# Reading a nanobody interface on an archaeal nuclease domain

The surface this nanobody covers combines a helix rich in basic and polar side chains, strands bearing aromatic and aliphatic ones, and an acidic loop. It belongs to an archaeal Phage-Barnase-EndoU-ColicinE5/D-RelE like nuclease 3 domain-containing protein, possibly as one domain of a longer chain. All structures and binding effects here are inferred by computation, not observed.

Target sequence: MDIVFEINDRRGKKIFLTNKQEKHIITRHSDVKLENVRETIIDPLIIKKDKLDDDLNYYYKYDKIKKEYLLVVVKYLNGKGFILTSFYIKNIRK

Starting nanobody: QVQLVESGGGLVQAEGSLRLSCLVSGDVSDLEIIGWYRQAPGKQREFVARIFIDDEPAYADSVRGRFTISKDNSKKTLYLQMGSLQPEDTAVYYCRLLVGPFYWGQGTQVTVSS

Computed backbone of the complex, before any changes:
């Protein structure tokens, strides 16, 4: 498993970004910088759990320059987190 | 705006098969975070299956081994192949896409008779 980075979330659980998901983010969301993804996990504005899919958490952080929120989608499996994708959105999901 | 339209529902006997489709239209480039959900009469809507770009499909325990989710990004279409259908699978089936807000389809009725 090729890991680009790993970081701890606010609860001390490890969250991983793999080469596969890095390539996805860079290719599909070229305005996303990986340092901002890391910062969003470390110091999010808000974290929301999916109401229907228990594995999914949504990390949000506001970007003052873009005037948008960076969303980082994390799948938790067996006590570990895996970043699935990241992109900018105008409004936080309700 | 993004619209999702499910199709392929109907009446089928137990042990039968159906294939559901969800056509996504509007301002969306990829089906990154998309899945199927269902709501049986008198019950809460529940997760059925999901497929994300560059990730393995995941299924609710009740359908694992019987249902197969797939997608065609070029056609903006999500699929659910349902096999070995049982009366307990009777529900309205919805697709859901995350693009910032969540978008839901109108649903397609699946009825499985004994």
């Amino acid at each position: 498993m090729d890991i680009v980075f790993e970081i701890n979330d606010r609860r001390g659980k490890k969250i991983f970004l793999t080469n596969k998901q890095e390539k996805h983010i860079i290719t599909r969301h070229s305005d996303v910088k990986l340092e901002n993804v890391r910062e969003t996990i470390i110091d999010p504005l808000i974290i929301k759990k999916d109401k229907l899919d228990d594995d999914l958490n949504y990390y949000y952080k506001y970007d003052k320059i873009k005037k948008e929120y960076l969303l980082v989608v994390v799948k938790y499996l067996n006590g570990k987190g895996f970043i699935l994708t990241s992109f900018y959105i105008k409004n936080i999901r309700k | 705006q993004v619209q999702l339209v499910e199709s392929g529902g109907g009446l089928v006997q137990a042990e039968g098969s159906l294939r559901l489709s969800c056509l996504v239209s509007g301002d969306v480039s990829d089906l990154e975070i998309i899945g199927w959900y269902r709501q049986a009469p008198g019950k809460q809507r529940e997760f059925v299956a999901r497929i994300f770009i560059d990730d393995e499909p995941a299924y609710a325990d009740s359908v694992r081994g019987r249902f197969t989710i797939s997608k065609d990004n070029s056609k903006k279409t999500l699929y659910l192949q349902m096999g070995s259908l049982q009366p307990e699978d009777t529900a309205v089936y919805y697709c859901r896409l995350l693009v910032g807000p969540f978008y839901w389809g109108q649903g397609t009725q699946v009825t499985v008779s004994s």

Numbering runs sequentially along each chain, not by an antibody scheme. Each candidate is built on the template, the best design so far, and replaces it only if predicted to be better.

## Asp54→Tyr

In the binder's CDR2, Asp54 rests against target Lys20 and makes backbone hydrogen bonds with Lys20 and Gln21. Would tyrosine be expected to raise or lower binding?

Raise it, most likely. Tyr54 gives up those bonds but lies against target His24, so a broad ring may suit this helix better than a short carboxylate. This candidate becomes the template.

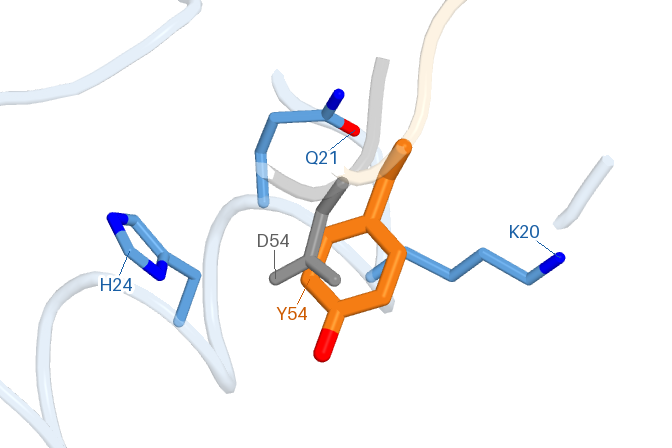
Asp54→Tyr beside target Lys20, Gln21 and His24, with the old side chain gray, the new one orange and target residues blue. Dashes in these pictures mark polar contacts in a single prediction; the description keeps to bonds found in a majority of the models.

## Asp30→Glu, Leu98→Ile and Pro101→Gly

CDR1's Asp30 forms a salt bridge with target Arg28. In CDR3, Leu98 touches target Tyr58, while Pro101 has no steady partner. Are these three substitutions likely to harm binding?

No, they are likely beneficial, and all are carried forward. Glu30 keeps the bridge, Ile98 meets target Phe87, and Gly101 grazes Phe87 and Ile89. Binder Phe102 also gains target Leu71 and Ile89. CDR3 may sit better on the strands, though no single substitution can take the credit.

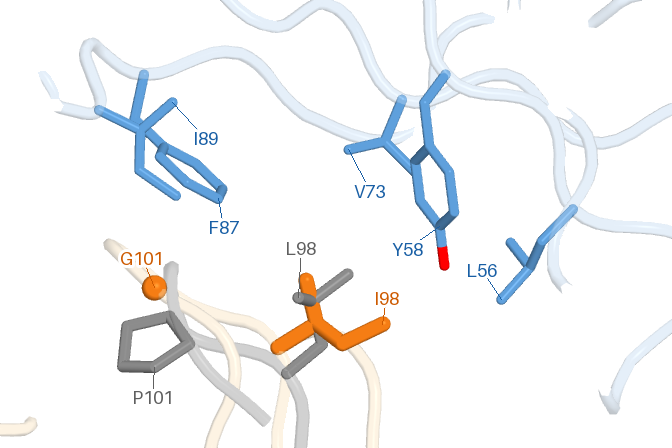
Leu98→Ile and Pro101→Gly with target Leu56, Tyr58, Val73, Phe87 and Ile89.

## Gly101→Ile

Binder Gly101 only skims target Phe87 and Ile89. If isoleucine takes its place, does predicted binding go down?

Yes, it drops sharply. Ile101 merely brushes target Arg93, while binder Ile33 and Phe52 lose contacts on the strands. A side chain here may shift how the whole nanobody sits.

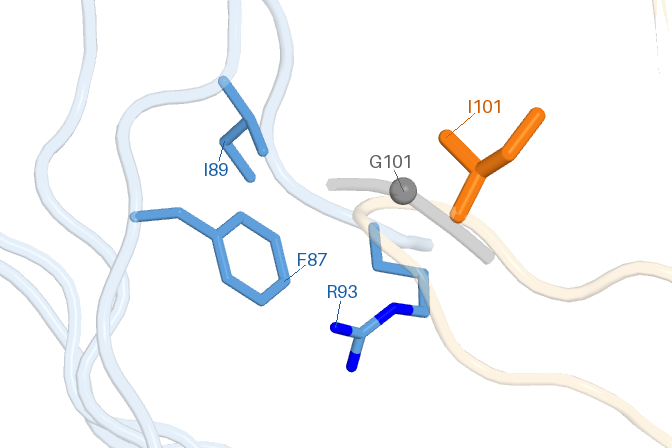
Gly101→Ile near target Phe87, Ile89 and Arg93.

## Ser29→Glu

Ser29, in CDR1, has only glancing contact with target Arg28. Can a glutamate variant out-bind the template in the model?

No, it roughly ties, so serine stays. Glu29 does form a salt bridge with Arg28, but binder Glu30 already pairs with that arginine, and a second acid may add little.

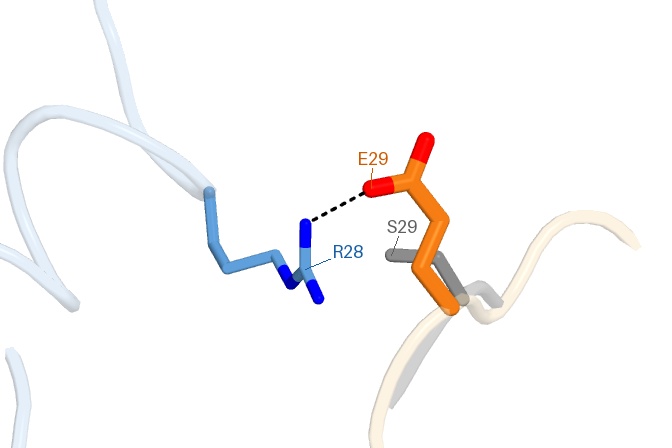
Ser29→Glu beside target Arg28.

## Val99→Ser

CDR3's Val99 lightly touches target His29 and Phe87. Does serine confer better predicted recognition of the target?

Yes, recognition improves, and this is the new template. Ser99 only grazes Phe87, but binder Glu32 now nestles against target Thr85. The smaller residue may let its surroundings settle, although the contacts explain little.

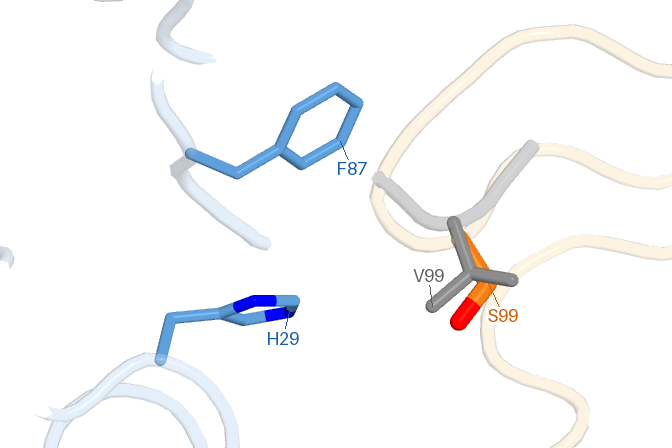
Val99→Ser near target His29 and Phe87.

## Phe52→Met, Ile53→Val and Phe102→Tyr

In CDR2, Phe52 covers target Leu56, Lys75 and Leu84, and Ile53 meets His24. CDR3's Phe102 lies among target Tyr58, Leu71, Ile89 and Arg93. Would these substitutions together be expected to raise or lower binding?

Lower it, most likely by a wide margin. Met52 retains only Leu84, and Val53 scarcely reaches the helix. Tyr102 keeps the ring's contacts and adds a hydrogen bond to target Tyr60. Thinner CDR2 packing is a plausible cause, but the three effects cannot be separated.

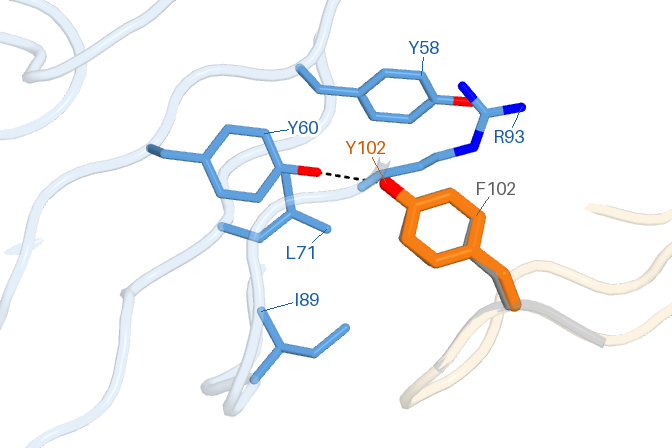
Phe102→Tyr among target Tyr58, Tyr60, Leu71, Ile89 and Arg93.

## Arg96→Leu

CDR3's Arg96 bridges to target Asp50 but also sits near the like charge of target Arg93. Is leucine likely to harm binding?

Yes, it is likely very harmful. Leu96 loses the bridge and hardly touches Arg93. The attraction to Asp50 seems to be worth more than relief from the nearby positive charge.

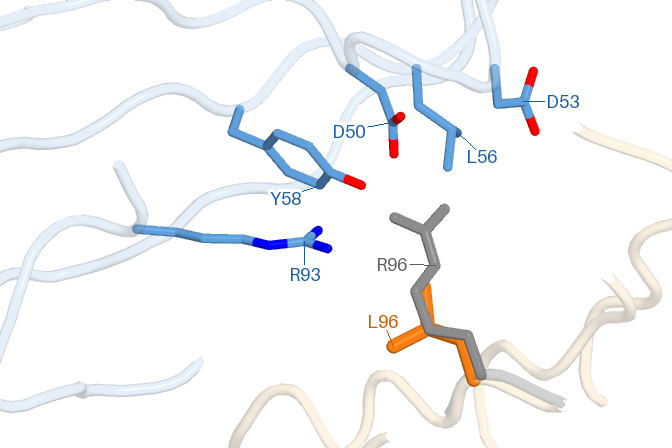
Arg96→Leu with target Asp50, Asp53, Leu56, Tyr58 and Arg93.

## Glu32→Ala

CDR1's Glu32 fits against target His24, His29 and Thr85, hydrogen bonding to all three. With alanine here, does computed binding go down?

Yes, it drops. Ala32 keeps only a faint contact with His24. Binder Ser29 and Glu30 find new hydrogen bonds to the helix, but these apparently cannot replace one carboxylate that ties three target residues together.

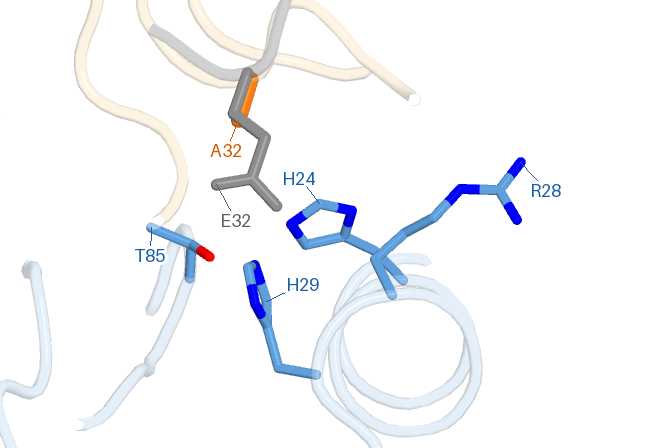
Glu32→Ala with target His24, Arg28, His29 and Thr85.

## Arg50→Asp, Arg96→Asn and Gly101→Val

CDR2's Arg50 pairs with target Asp53 and Asp55, binder Arg96 pairs with target Asp50, and Gly101 skims Phe87. Can this triple variant out-bind the template in the model?

No, it falls far short. The model cannot place the binder reliably, so no new contacts can be read. Removing two positive charges and presenting an acid to an acidic loop is a likely cause, though Val101 may contribute.

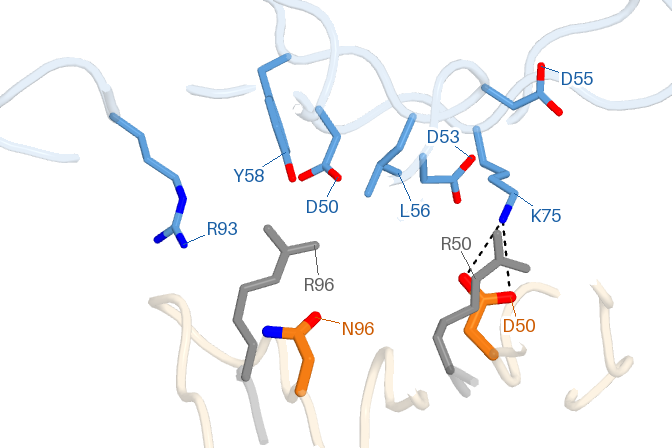
Arg50→Asp and Arg96→Asn with target Asp50, Asp53, Asp55, Leu56, Tyr58, Lys75 and Arg93.

## Arg96→Gly

Binder Arg96 reaches target Asp50, close to Arg93. Does removing its side chain confer better predicted recognition?

No, recognition worsens greatly. Gly96 makes no lasting contact with the target. Since both glycine and leucine fare badly, the missing charge is a better explanation than a poorly fitting replacement.

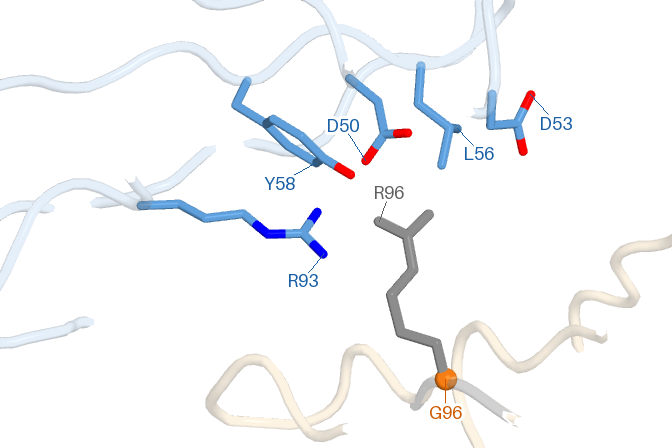
Arg96→Gly with target Asp50, Asp53, Leu56, Tyr58 and Arg93.

## Glu32→Asp

Binder Glu32 hydrogen bonds to target His24, His29 and Thr85. Would the same charge on a shorter side chain be expected to raise or lower binding?

Lower it, most likely. Asp32 keeps all three hydrogen-bond partners but no longer lies snugly against His29. Glutamate's extra methylene probably supplies reach and packing that charge alone cannot.

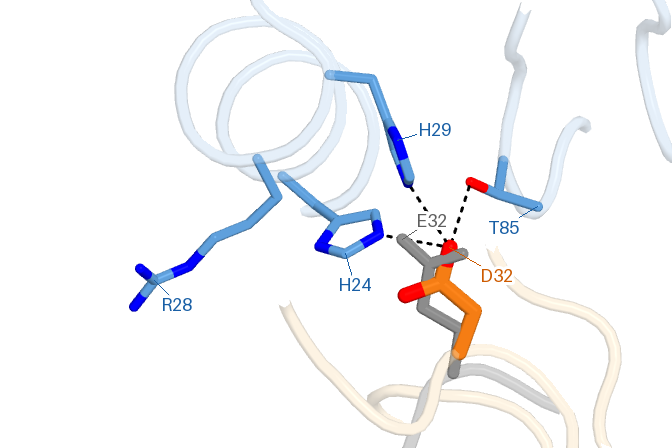
Glu32→Asp with target His24, Arg28, His29 and Thr85.

## Gly100→Asn

CDR3's Gly100 just brushes target His29 and Phe87. Is asparagine likely to harm binding?

No, it is likely neutral, and the template keeps glycine. Asn100 hydrogen bonds to His29 and leans on Phe87. Those gains may be offset by the cost of stripping water from the amide.

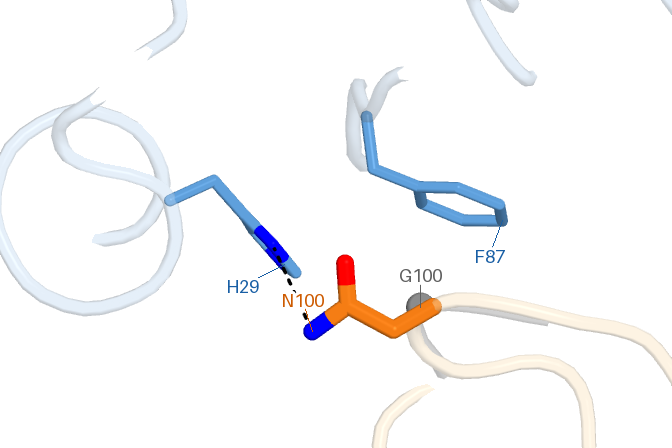
Gly100→Asn beside target His29 and Phe87.

## Phe102→Trp

Binder Phe102 contacts target Tyr58, Leu71, Ile89 and Arg93. With tryptophan's larger ring, does predicted binding go down?

Yes, it drops. Trp102 keeps all four neighbors and adds a hydrogen bond to Tyr58, but binder Ile98 loses its contact with that tyrosine. The indole may be crowding its own loop.

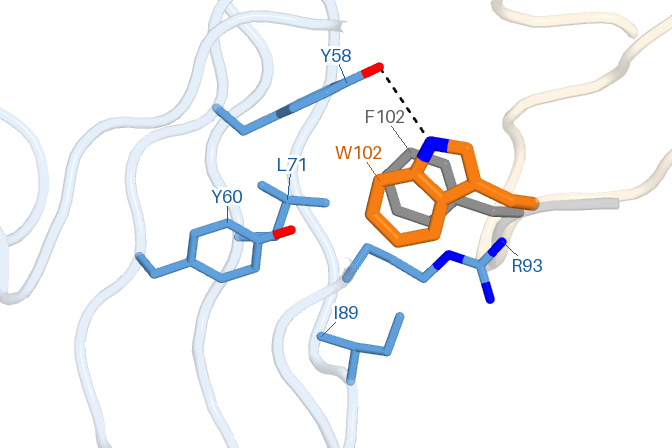
Phe102→Trp among target Tyr58, Tyr60, Leu71, Ile89 and Arg93.

## Gly101→Phe

Binder Gly101 makes only slight contact with target Phe87. Can a phenylalanine variant out-bind the template in the model?

No, it falls short. Phe101 does settle against target Ile89, so the new contact does not explain the decline. The loop may need a backbone shape that glycine adopts more easily.

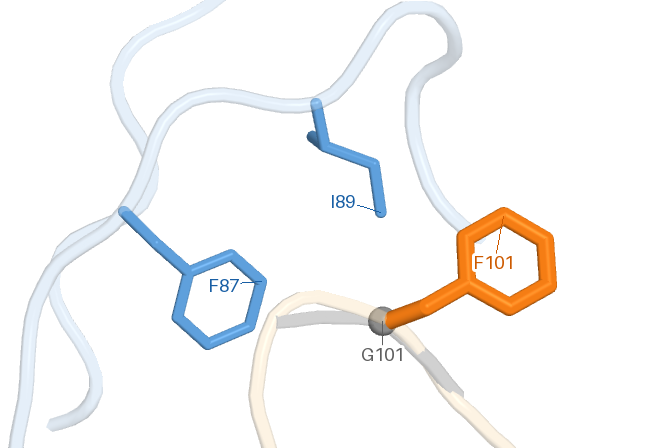
Gly101→Phe beside target Phe87 and Ile89.

## Arg50→Pro

Binder Arg50 forms salt bridges with target Asp53 and Asp55. Does proline confer better predicted recognition?

No, recognition is much worse. Pro50 has no steady partner, and binder Ile33 and Ile53 lose target Val73 and His24, respectively. Besides removing both bridges, proline may distort the strand leading into CDR2.

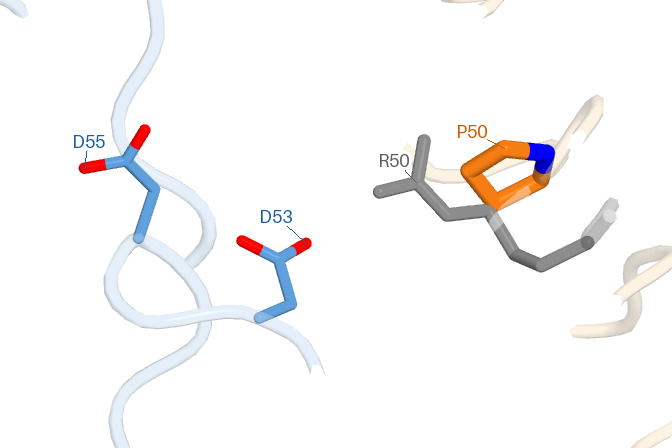
Arg50→Pro beside target Asp53 and Asp55.

## Gly101→Leu

Binder Gly101 sits just within reach of target Phe87. Would leucine be expected to raise or lower binding?

Lower it, most likely by a lot. Leu101 meets target Ile89, but binder Glu32, Arg50 and Phe52 each lose some packing. The larger phenylalanine costs less, so size alone is not the explanation; glycine's backbone freedom remains a plausible one.

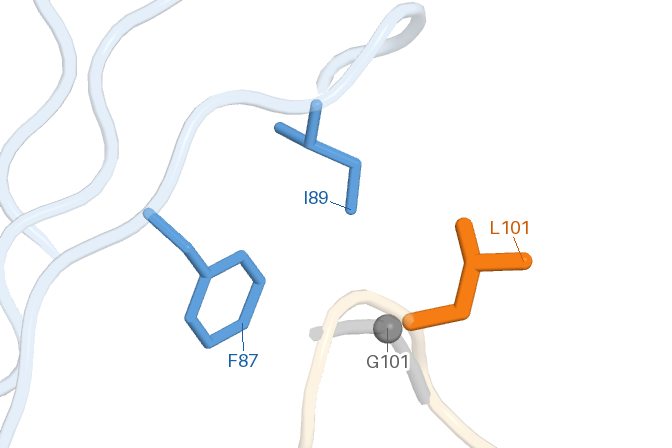
Gly101→Leu beside target Phe87 and Ile89.

## Arg96→Ile

Binder Arg96 lies between an attraction to target Asp50 and a repulsion from Arg93. Is isoleucine, a good strand former, likely to harm binding?

Yes, likely severely. Ile96 makes no stable contact, binder Arg50 loses its bridge to target Asp55, and framework Trp104 leaves target Leu52. Arg96 may help position the whole acidic loop against the nanobody.

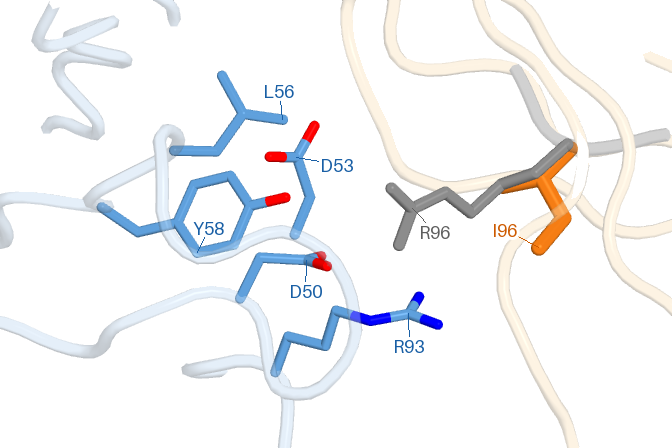
Arg96→Ile with target Asp50, Asp53, Leu56, Tyr58 and Arg93.

## Asp55→Met

The binder's own Asp55, in CDR2, forms a salt bridge with target Lys75. With methionine here, does computed binding go down?

Yes, it drops steeply. Met55 touches target Lys75, Phe82 and Leu84, yet this wider hydrophobic contact apparently cannot make up for leaving the lysine without its charge partner.

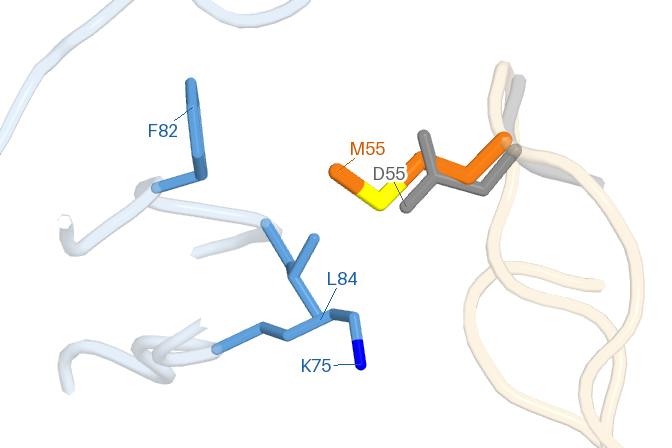
Binder Asp55→Met with target Lys75, Phe82 and Leu84.

## Tyr54→Asp

Binder Tyr54 now spans target Lys20, Gln21 and His24. Can a variant with the original aspartate out-bind the template in the model?

No, it falls short. Asp54 only grazes Lys20. The comparison runs the same way in both backgrounds, supporting the idea that the ring's coverage of the helix matters more than an acid near the lysine.

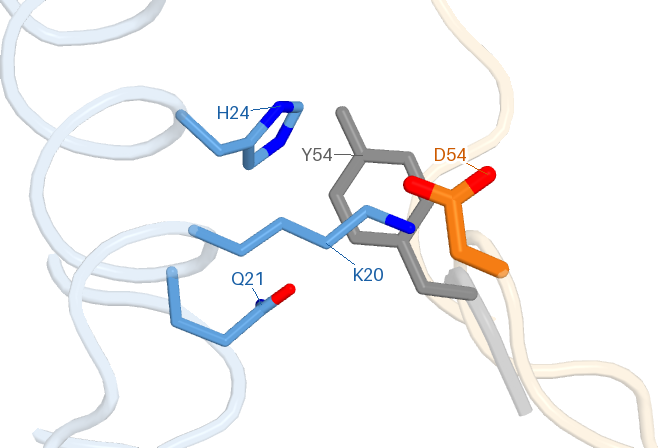
Tyr54→Asp beside target Lys20, Gln21 and His24.

## What this target wants from a binder

The best design is the template reached with Val99→Ser, which also carries Asp30→Glu, Asp54→Tyr, Leu98→Ile and Pro101→Gly. It is predicted to bind far better than the starting nanobody, with a confidently modelled interface.

Final nanobody: QVQLVESGGGLVQAEGSLRLSCLVSGDVSELEIIGWYRQAPGKQREFVARIFIYDEPAYADSVRGRFTISKDNSKKTLYLQMGSLQPEDTAVYYCRLISGGFYWGQGTQVTVSS

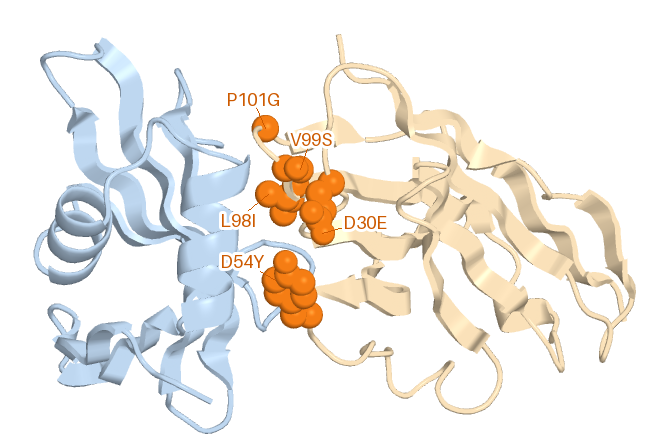
The final complex, with the target pale blue, the binder pale orange and side chains that differ from the start as orange spheres.

The predictions favor complementary charges: binder Arg50 and Arg96 facing the target's Asp50, Asp53 and Asp55, and binder Asp55 facing target Lys75. Along the helix, they favor a full-length glutamate at binder position 32 for target His24, His29 and Thr85, and tyrosine at 54. Binder Glu30 pairs with target Arg28, where a second acid brings no clear gain.

On the strands, the favored design uses hydrophobic Ile33, Phe52, Ile98 and Phe102, while framework Tyr37, Arg45 and Trp104 surround target Leu52. Several of these are never varied alone, so their individual worth is uncertain. In CDR3, the predictions prefer serine to valine at 99 and glycine at 101, and they tolerate asparagine at 100.

They disfavor giving up the established salt bridges at binder positions 50, 55 and 96, shortening Glu32, enlarging Phe102 to tryptophan, or placing a hydrophobic side chain at 101. On this surface, a new contact often fails to improve predicted binding, especially when an existing one is lost along the way.